# Redesigning a minibinder against bacterial ribosomal protein bL21

An arginine stands on one strand of bacterial large ribosomal subunit protein bL21, the target here, next to a tyrosine and a glutamine. The starting design, an 88-residue minibinder, laid its own third strand along this stretch. All structures were modeled, and every verdict on binding is a prediction drawn from scoring the modeled interface, not a measurement.

Target sequence: MIAIVEIKGKQYRVEKGQTIRTLQVAGDAGGSVNADRVLATYEGDKISVGQPALDKASVTFEIVRHAKSPKIYVGTYQSKKRQYSKNGYRDKISYLRVTDIKG

Starting binder: GKIIVWIFELSANPTEKELKKIIKEVEDKIKKYGKKTYIIFIIYIDVKEKELKIRKLQKKITKLIKKVFKKYGVKPKRIFNAIQYPDQ

Backbone model:
Amino acid sequence: MIAIVEIKGKQYRVEKGQTIRTLQVAGDAGGSVNADRVLATYEGDKISVGQPALDKASVTFEIVRHAKSPKIYVGTYQSKKRQYSKNGYRDKISYLRVTDIKG
Amino acid sequence: GKIIVWIFELSANPTEKELKKIIKEVEDKIKKYGKKTYIIFIIYIDVKEKELKIRKLQKKITKLIKKVFKKYGVKPKRIFNAIQYPDQ
């Protein structure tokens, strides 16, 4: 089963066991967090789409770790000749592993 | 009415040919279904790129699709841009 979820205003296509990178969520590593909304679920050609969300669906994640955005990607390619190397361009992020999808 | 749900996948680095193919596919859908309600999910697959680059691509693709719909006098109800990270 595949789900399209929303976390902090951004959307992700996920399936069980997959790890995603998001803006930092509350909680400690090892803890659990749910997606803010489940927008759709699908398996093969069968699809369920919320209007705006599937109220009875849920997607649960384990918080793998918290981090800051990688320095080498932010500072070396687009910002060397621009002002994007400041501290304000390293976002706080969380790595979340999908532990359960209830459709 | 009836709702047309359309999910399609796109690489994080599409070529101009791939973009033209998307335009044609959108046009073909509109010609087939007409003034139905459309909900579109654009899945960006195996995203390894930085967040800023992906956000710029998402804006470009959303604008492209909206322009095609506008050409035919149709407005999509929702366009979602979802990221799929590589498997680990």
């Amino acid at each position: 089963m595949i789900a399209i979820v929303e976390i902090k205003g951004k959307q992700y296509r996920v399936e069980k066991g997959q790890t995603i990178r998001t803006l930092q969520v509350a909680g400690d590593a090892g803890g659990s967090v749910n997606a803010d909304r489940v927008l759709a679920t699908y398996e093969g050609d069968k699809i369920s789409v919320g209007q705006p969300a599937l109220d009875k669906a849920s997607v649960t994640f384990e918080i793998v770790r918290h981090a800051k955005s990688p320095k080498i990607y932010v500072g070396t390619y687009q910002s060397k000749k621009r002002q994007y190397s400041k501290n304000g361009y390293r976002d706080k992020i969380s790595y979340l592993r999908v532990t359960d999808i209830k459709g | 009415g009836k709702i047309i749900v359309w999910i399609f996948e796109l690489s994080a680095n599409p070529t101009e040919k791939e973009l033209k193919k998307i335009i044609k596919e959108v046009e073909d859908k509109i010609k087939k279904y007409g003034k139905k309600t459309y909900i579109i999910f654009i899945i960006y697959i195996d995203v390894k790129e930085k967040e800023l680059k992906i956000r710029k691509l998402q804006k470009k693709i959303t604008k492209l699709i909206k322009k095609v719909f506008k050409k035919y006098g149709v407005k999509p109800k929702r366009i979602f841009n979802a990221i799929q990270y590589p498997d680990q």

That arginine is target R13. The backbone of binder I83 hydrogen-bonded to it and to target Q11, and binder Y85 rested against target Y12, I20 and R21. Nearby, binder V5, I7, I39 and F41 covered a largely hydrophobic patch formed by target I4, A40, Y42, I47 and V49.

Each variant was made from the best design so far, called the template, and compared with it. Changes always refer to binder residues.

## Variant 1: E49D, F80L and Y85L

With E49D, F80L and Y85L, the binder scored below the template. Binder D49 formed a salt bridge with target R21, but the smaller L80 let go of target Q11 and only grazed L39. Binder L85 stayed against target Y12 and I20 and made a backbone hydrogen bond to Q18, while losing the tyrosine's contact and hydrogen bond with R21. Giving up two aromatic rings may have cost more than the salt bridge returned.

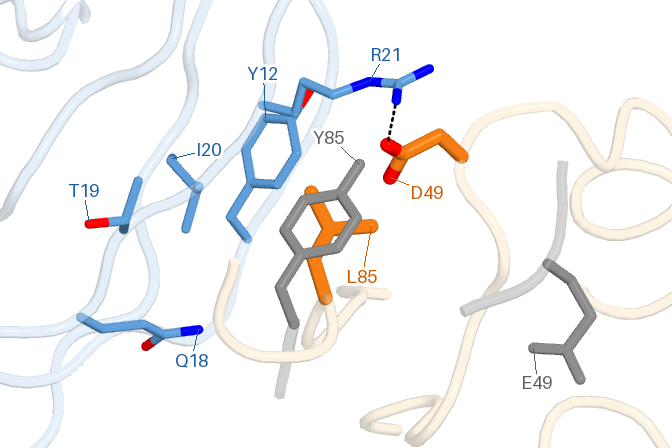
Binder Y85L and E49D beside target Y12, Q18, T19, I20 and R21, with old side chains in gray, new ones in orange and target residues in blue. Each close-up shows one of several predicted models, with close polar atoms joined by dashes; only those that persist from model to model count as bonds in the text.

## Variant 2: I43W, L52W and A82H

The calculation strongly disfavored I43W, L52W and A82H. The binder could no longer be placed reliably, so new contacts could not be read. In the template, I43 on the second strand had met target I4 and R13, A82 had met target Q11 and Y12, and helical L52 lay off the interface. All three side chains grew, which suggests crowding at the interface or within the binder.

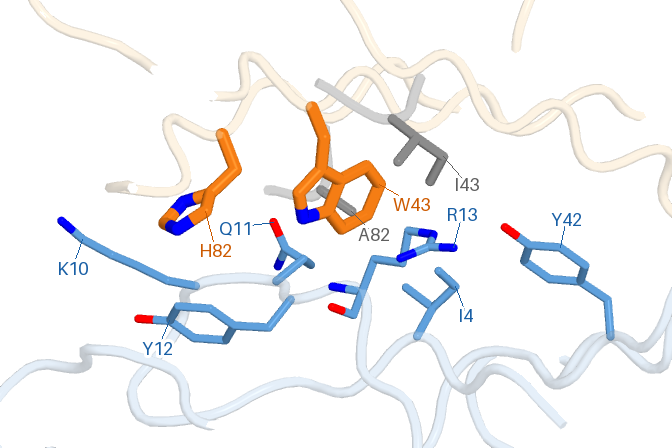
Binder I43W and A82H with target I4, K10, Q11, Y12, R13 and Y42.

## Variant 3: I7L, K50S and I83P

Combining I7L, K50S and I83P reduced predicted binding. Binder L7 kept target Y42 but lost I47, and S50 gave up the lysine's contact with target I72. Binder P83 touched target Y12 and retained the backbone bond to R13, but not the one to Q11. Proline has no amide hydrogen to donate, so it probably weakened the strand pairing.

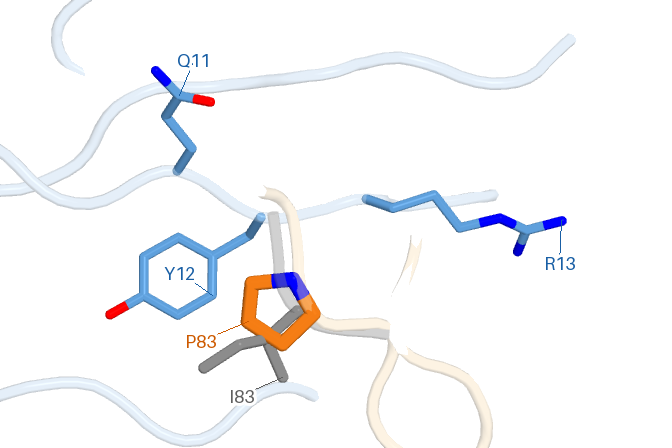
Binder I83P alongside target Q11, Y12 and R13.

## Variant 4: I3L and F80H

The variant with I3L and F80H ranked higher and became the template. Binder L3, like the isoleucine before it, only brushed target Q51. On the third strand, H80 preserved the phenylalanine's contacts with target Q11 and L39 and added a hydrogen bond to Q11, while binder R78 settled against target P52. A polar ring plausibly suits a spot between a glutamine and a leucine, although neither change was tested alone.

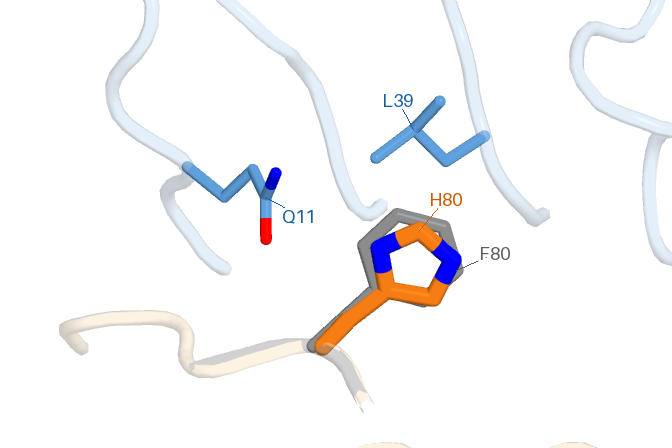
Binder F80H with target Q11 and L39.

## Variant 5: I40R and R78A

I40R with R78A was far inferior by the score, and the model gave no dependable arrangement of the complex. Binder R78 had lain against target P52 and hydrogen-bonded to the backbone of G50, which an alanine side chain cannot do. Binder I40 had made no lasting contact with the target, so a charge at this hydrophobic strand position may have disturbed the binder's own fold.

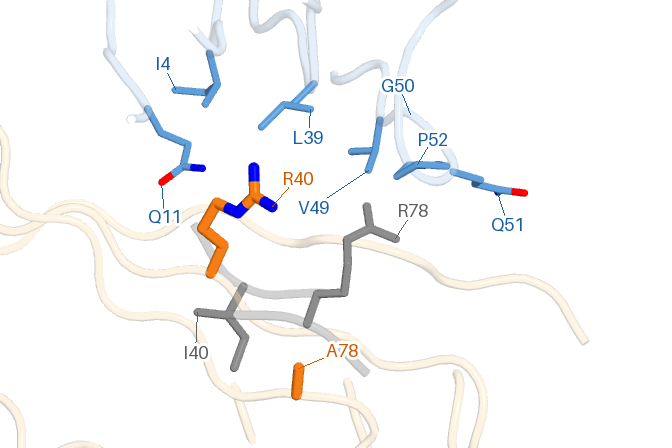
Binder R78A and I40R with target I4, Q11, L39, V49, G50, Q51 and P52.

## Variant 6: I43Y, Q84N and Y85F

After I43Y, Q84N and Y85F, the design ranked lower. Binder Y43 kept target R13 but lost I4, and N84 traded side-chain packing against R13 for a hydrogen bond to its backbone. Binder F85 still touched target R21, but lost Y12, I20 and the hydrogen bonds to Q18 and R21. The backbone bond between binder I83 and target R13 also disappeared, suggesting that this end of the interface had shifted.

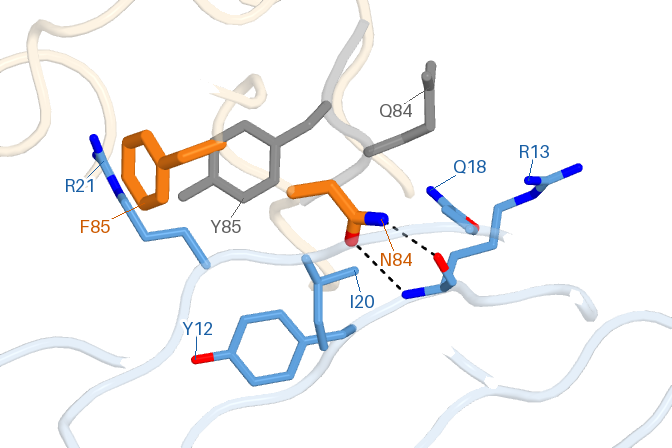
Binder Y85F and Q84N with target Y12, R13, Q18, I20 and R21, the old binder laid onto the new pose.

## Variant 7: V5A and I39M

Predicted binding fell sharply with V5A and I39M. Both positions still touched target V49, but the shorter A5 no longer reached target I47. Elsewhere, binder H80 lost its hold on target Q11, and R78 its hydrogen bond to target G50. Valine and isoleucine are branched near the backbone and favor strands, so replacing both may have loosened the sheet over the hydrophobic patch.

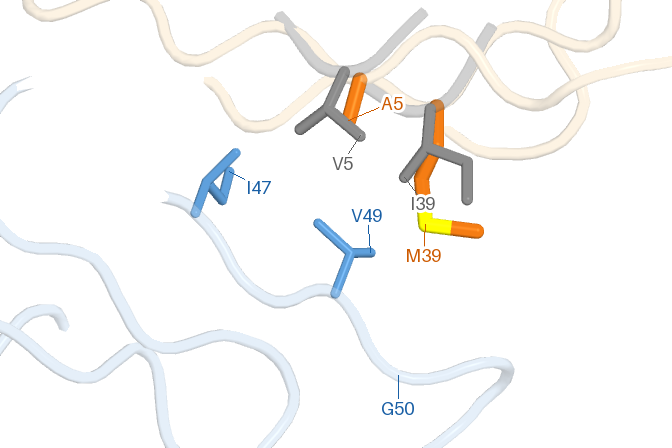
Binder V5A and I39M with target I47, V49 and G50.

## Variant 8: A82V, Q84N, Y85V and Q88L

The set A82V, Q84N, Y85V and Q88L scored below the template. Binder V82 added target I4 and R13 to the alanine's contacts, N84 stayed against R13, and the terminal L88 met target T19 and Y95. However, V85 merely skimmed target Q18 and T19, where tyrosine had engaged Y12, Q18, I20 and R21. That loss probably outweighed the gains.

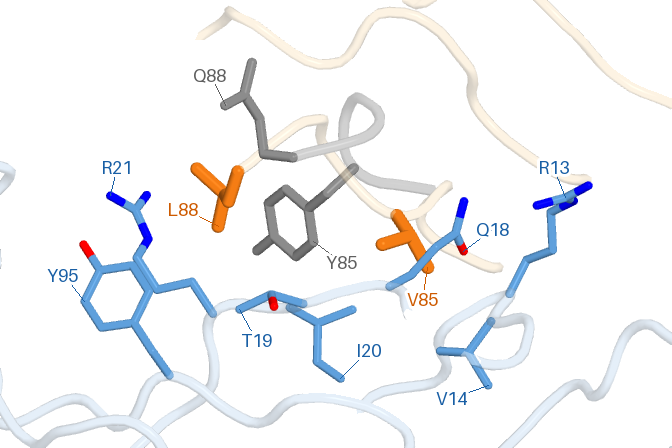
Binder Y85V and Q88L with target R13, V14, Q18, T19, I20, R21 and Y95.

## Variant 9: R78M, H80L, I83Y and Y85Q

R78M, H80L, I83Y and Y85Q together ranked far lower, leaving the binder's position uncertain. The changes removed the side chains that had hydrogen-bonded to target G50, Q11 and R21, and put a bulky ring on the strand-pairing residue. With so much altered, no single cause could be identified.

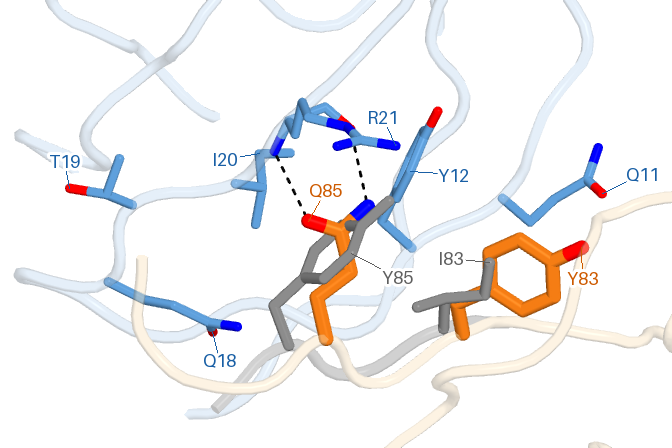
Binder Y85Q and I83Y with target Q11, Y12, Q18, T19, I20 and R21.

## Variant 10: A82V, Q84N and D87N

A82V, Q84N and D87N improved predicted binding, and all three were carried forward. Binder V82 again spanned target I4, Q11, Y12 and R13. Binder N84 lay against target R13 and gained a hydrogen bond to Q18. N87 came lightly against target E15 and Q18, where removing a negative charge may have eased repulsion from the glutamate.

Binder H80 lost its hydrogen bond to target Q11, so that bond was evidently dispensable. Variant 8 also contained A82V and Q84N, which means the different outcome lay in keeping Y85 and Q88, in adding D87N, or in both.

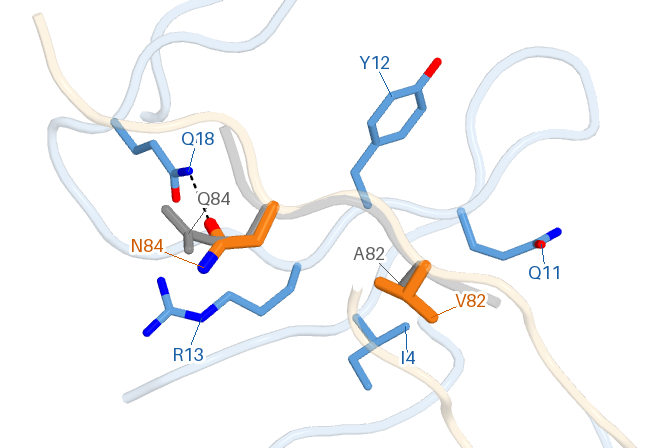
Binder A82V and Q84N with target I4, Q11, Y12, R13 and Q18.

## Variant 11: W6F, K36G, I45T and K77Y

The design carrying W6F, K36G, I45T and K77Y was superior by the score and took over as the template. Only position 77, in a loop, touched the target: tyrosine lay against target Q51, which lysine had hardly reached. Binder F41 and H80 gained contact with target L39, while R78 lost its grip on target G50 and P52. A flat ring against the glutamine is a plausible benefit, but the other changes could have acted through the binder's fold.

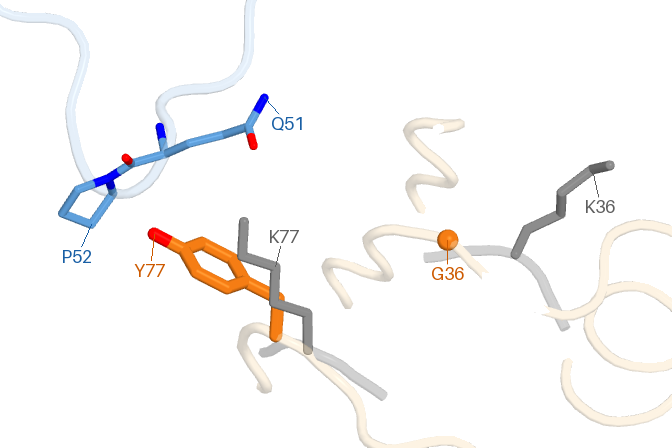
Binder K77Y and K36G, drawn with target Q51 and P52.

## Variant 12: F41A, E49Y and V82I

F41A, E49Y and V82I scored far below the template, and no trustworthy complex emerged. Binder F41 had covered target I4, L39, A40 and V49, so alanine probably left a hollow in the hydrophobic contact. The larger I82 may also have crowded the space beside target I4 and Q11 to R13. Binder E49 had been off the interface.

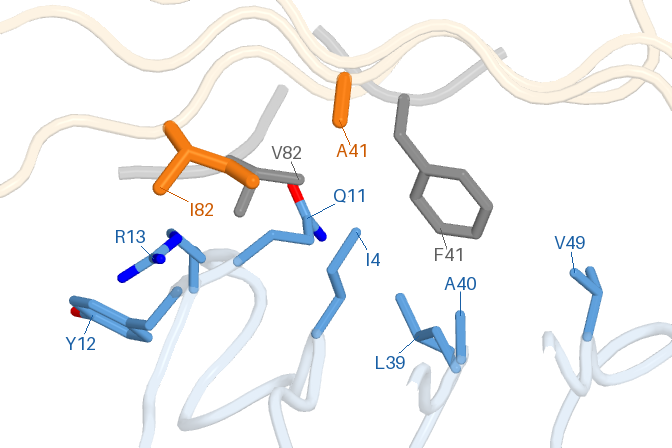
Binder V82I and F41A with target I4, Q11, Y12, R13, L39, A40 and V49.

## Variant 13: I23V and D28E

I23V and D28E left predicted binding essentially unchanged, and the template was kept. Both are conservative changes in the binder's first helix, and neither position engaged the target before or after.

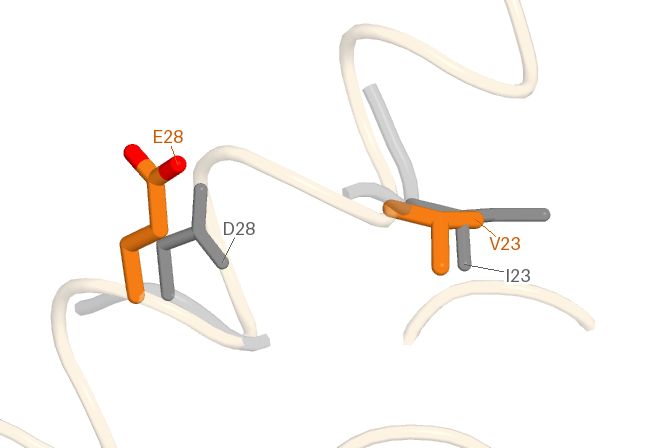
Binder I23V and D28E, with no target residue close enough to be drawn.

## Variant 14: F41L, E51Q, Y77Q and I83F

The combination of F41L, E51Q, Y77Q and I83F was heavily disfavored by the calculation. Its docking was too uncertain to interpret. It removed the rings facing the target's hydrophobic patch and Q51, enlarged the residue beside target Y12, and neutralized binder E51, which had just grazed target R21. As in variant 12, losing F41 is a plausible but unproven cause.

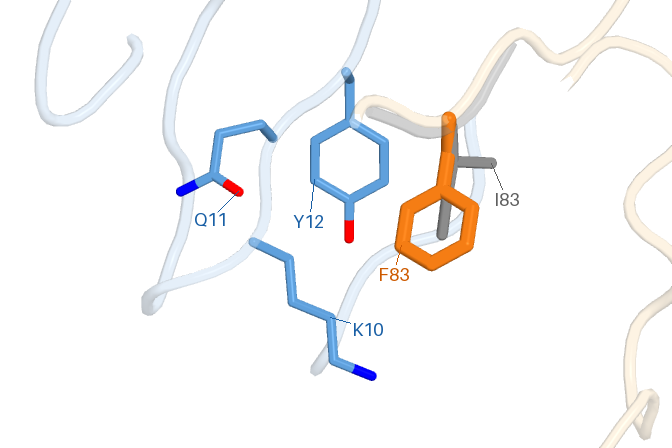
Binder I83F with target K10, Q11 and Y12.

## Variant 15: R78A, H80F, V82A and N84Q

R78A, together with the reversions H80F, V82A and N84Q, ranked lower. Binder A78 brushed target V49 instead of P52. Binder F80 spread from target L39 to I4, A40 and V49, A82 kept the valine's partners, and Q84 hydrogen-bonded to target R13 instead of Q18. Meanwhile, binder V5 lost target V49, I7 lost I47 and F41 lost L39, though V5 and F41 found other partners. These rearranged contacts do not clearly explain the decline.

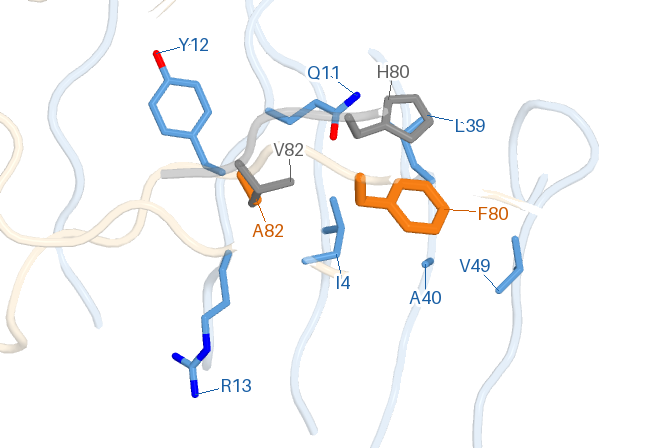
Binder V82A and H80F with target I4, Q11, Y12, R13, L39, A40 and V49.

## Variant 16: I65L, Y77K, I83V and N84Q

Predicted binding was reduced by I65L, Y77K, I83V and N84Q. Position 65 remained off the interface, and binder K77 failed to hold target Q51. The shorter V83 kept the strand pairing but lost target Y12, and Q84 again bonded to target R13 instead of Q18. A new salt bridge between binder E49 and target R21 apparently did not compensate.

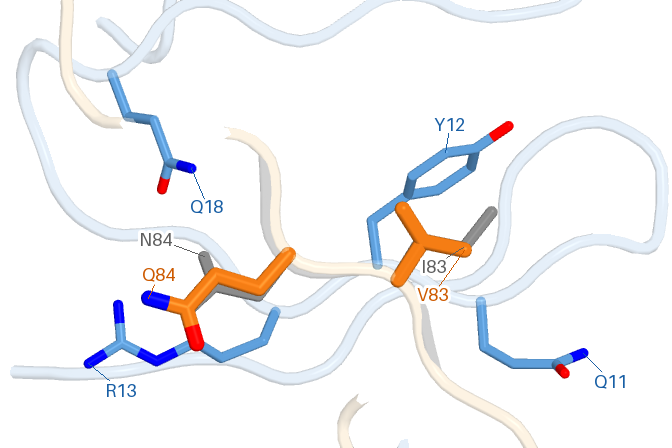
Binder I83V and N84Q with target Q11, Y12, R13 and Q18.

## Variant 17: E49D, Y77S, N81V and I83E

With E49D, Y77S, N81V and I83E, the design was markedly inferior by the score. Binder D49 stayed clear of the target, V81 only skimmed target Q11 as asparagine had, and S77 lost target Q51. Binder E83 retained both the backbone pairing and target Y12, but binder Y85 lost its hydrogen bond to target R21, and F41 lost target L39. Partly burying a charge beside Y12 may have been costly, though the contacts hardly account for so large a drop.

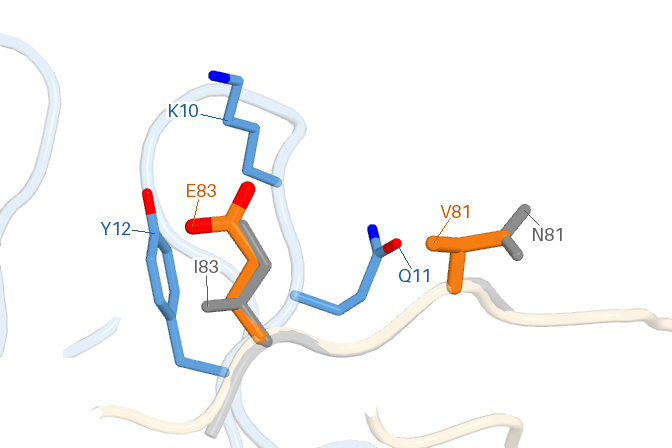
Binder I83E and N81V with target K10, Q11 and Y12.

## The resulting design

The best design was variant 11, which ranked far above the start and had a confidently predicted interface. It carried I3L, W6F, K36G, I45T, K77Y, F80H, A82V, Q84N and D87N.

Final binder: GKLIVFIFELSANPTEKELKKIIKEVEDKIKKYGKGTYIIFIIYTDVKEKELKIRKLQKKITKLIKKVFKKYGVKPYRIHNVINYPNQ

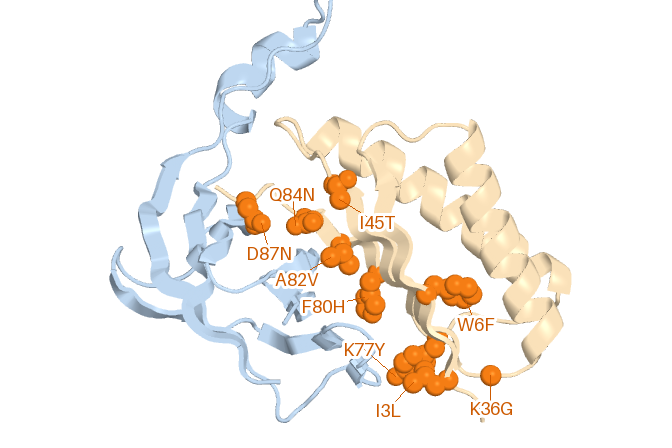
The whole final complex, with the target in pale blue, the binder in pale orange and side chains that differ from the start as orange spheres.

## What this target wants from a binder

The predictions favor a binder strand paired with the backbone of target Q11 and R13. At binder position 83, they favor isoleucine, which also reached target Y12. On either side, the best design had a compact valine at 82 and an asparagine at 84 that bonded to target Q18. Tyrosine at 85 offered both a ring and hydrogen bonding around target Y12, I20 and R21, and every variant that replaced it ranked lower.

Over the target's hydrophobic patch, the calculations favor phenylalanine at binder position 41, supported by branched V5, I7 and I39, with I43 against target R13. They also lean toward histidine at 80 beside target L39, and tyrosine at 77 against target Q51.

The predictions argue against shrinking F41 or Y85, putting bulky rings at 43, 82 or 83, and placing proline or a charge at 83. A salt bridge to target R21 did not rescue either variant that gained one. Because changes always came in groups, these preferences are inferences about each position rather than isolated effects.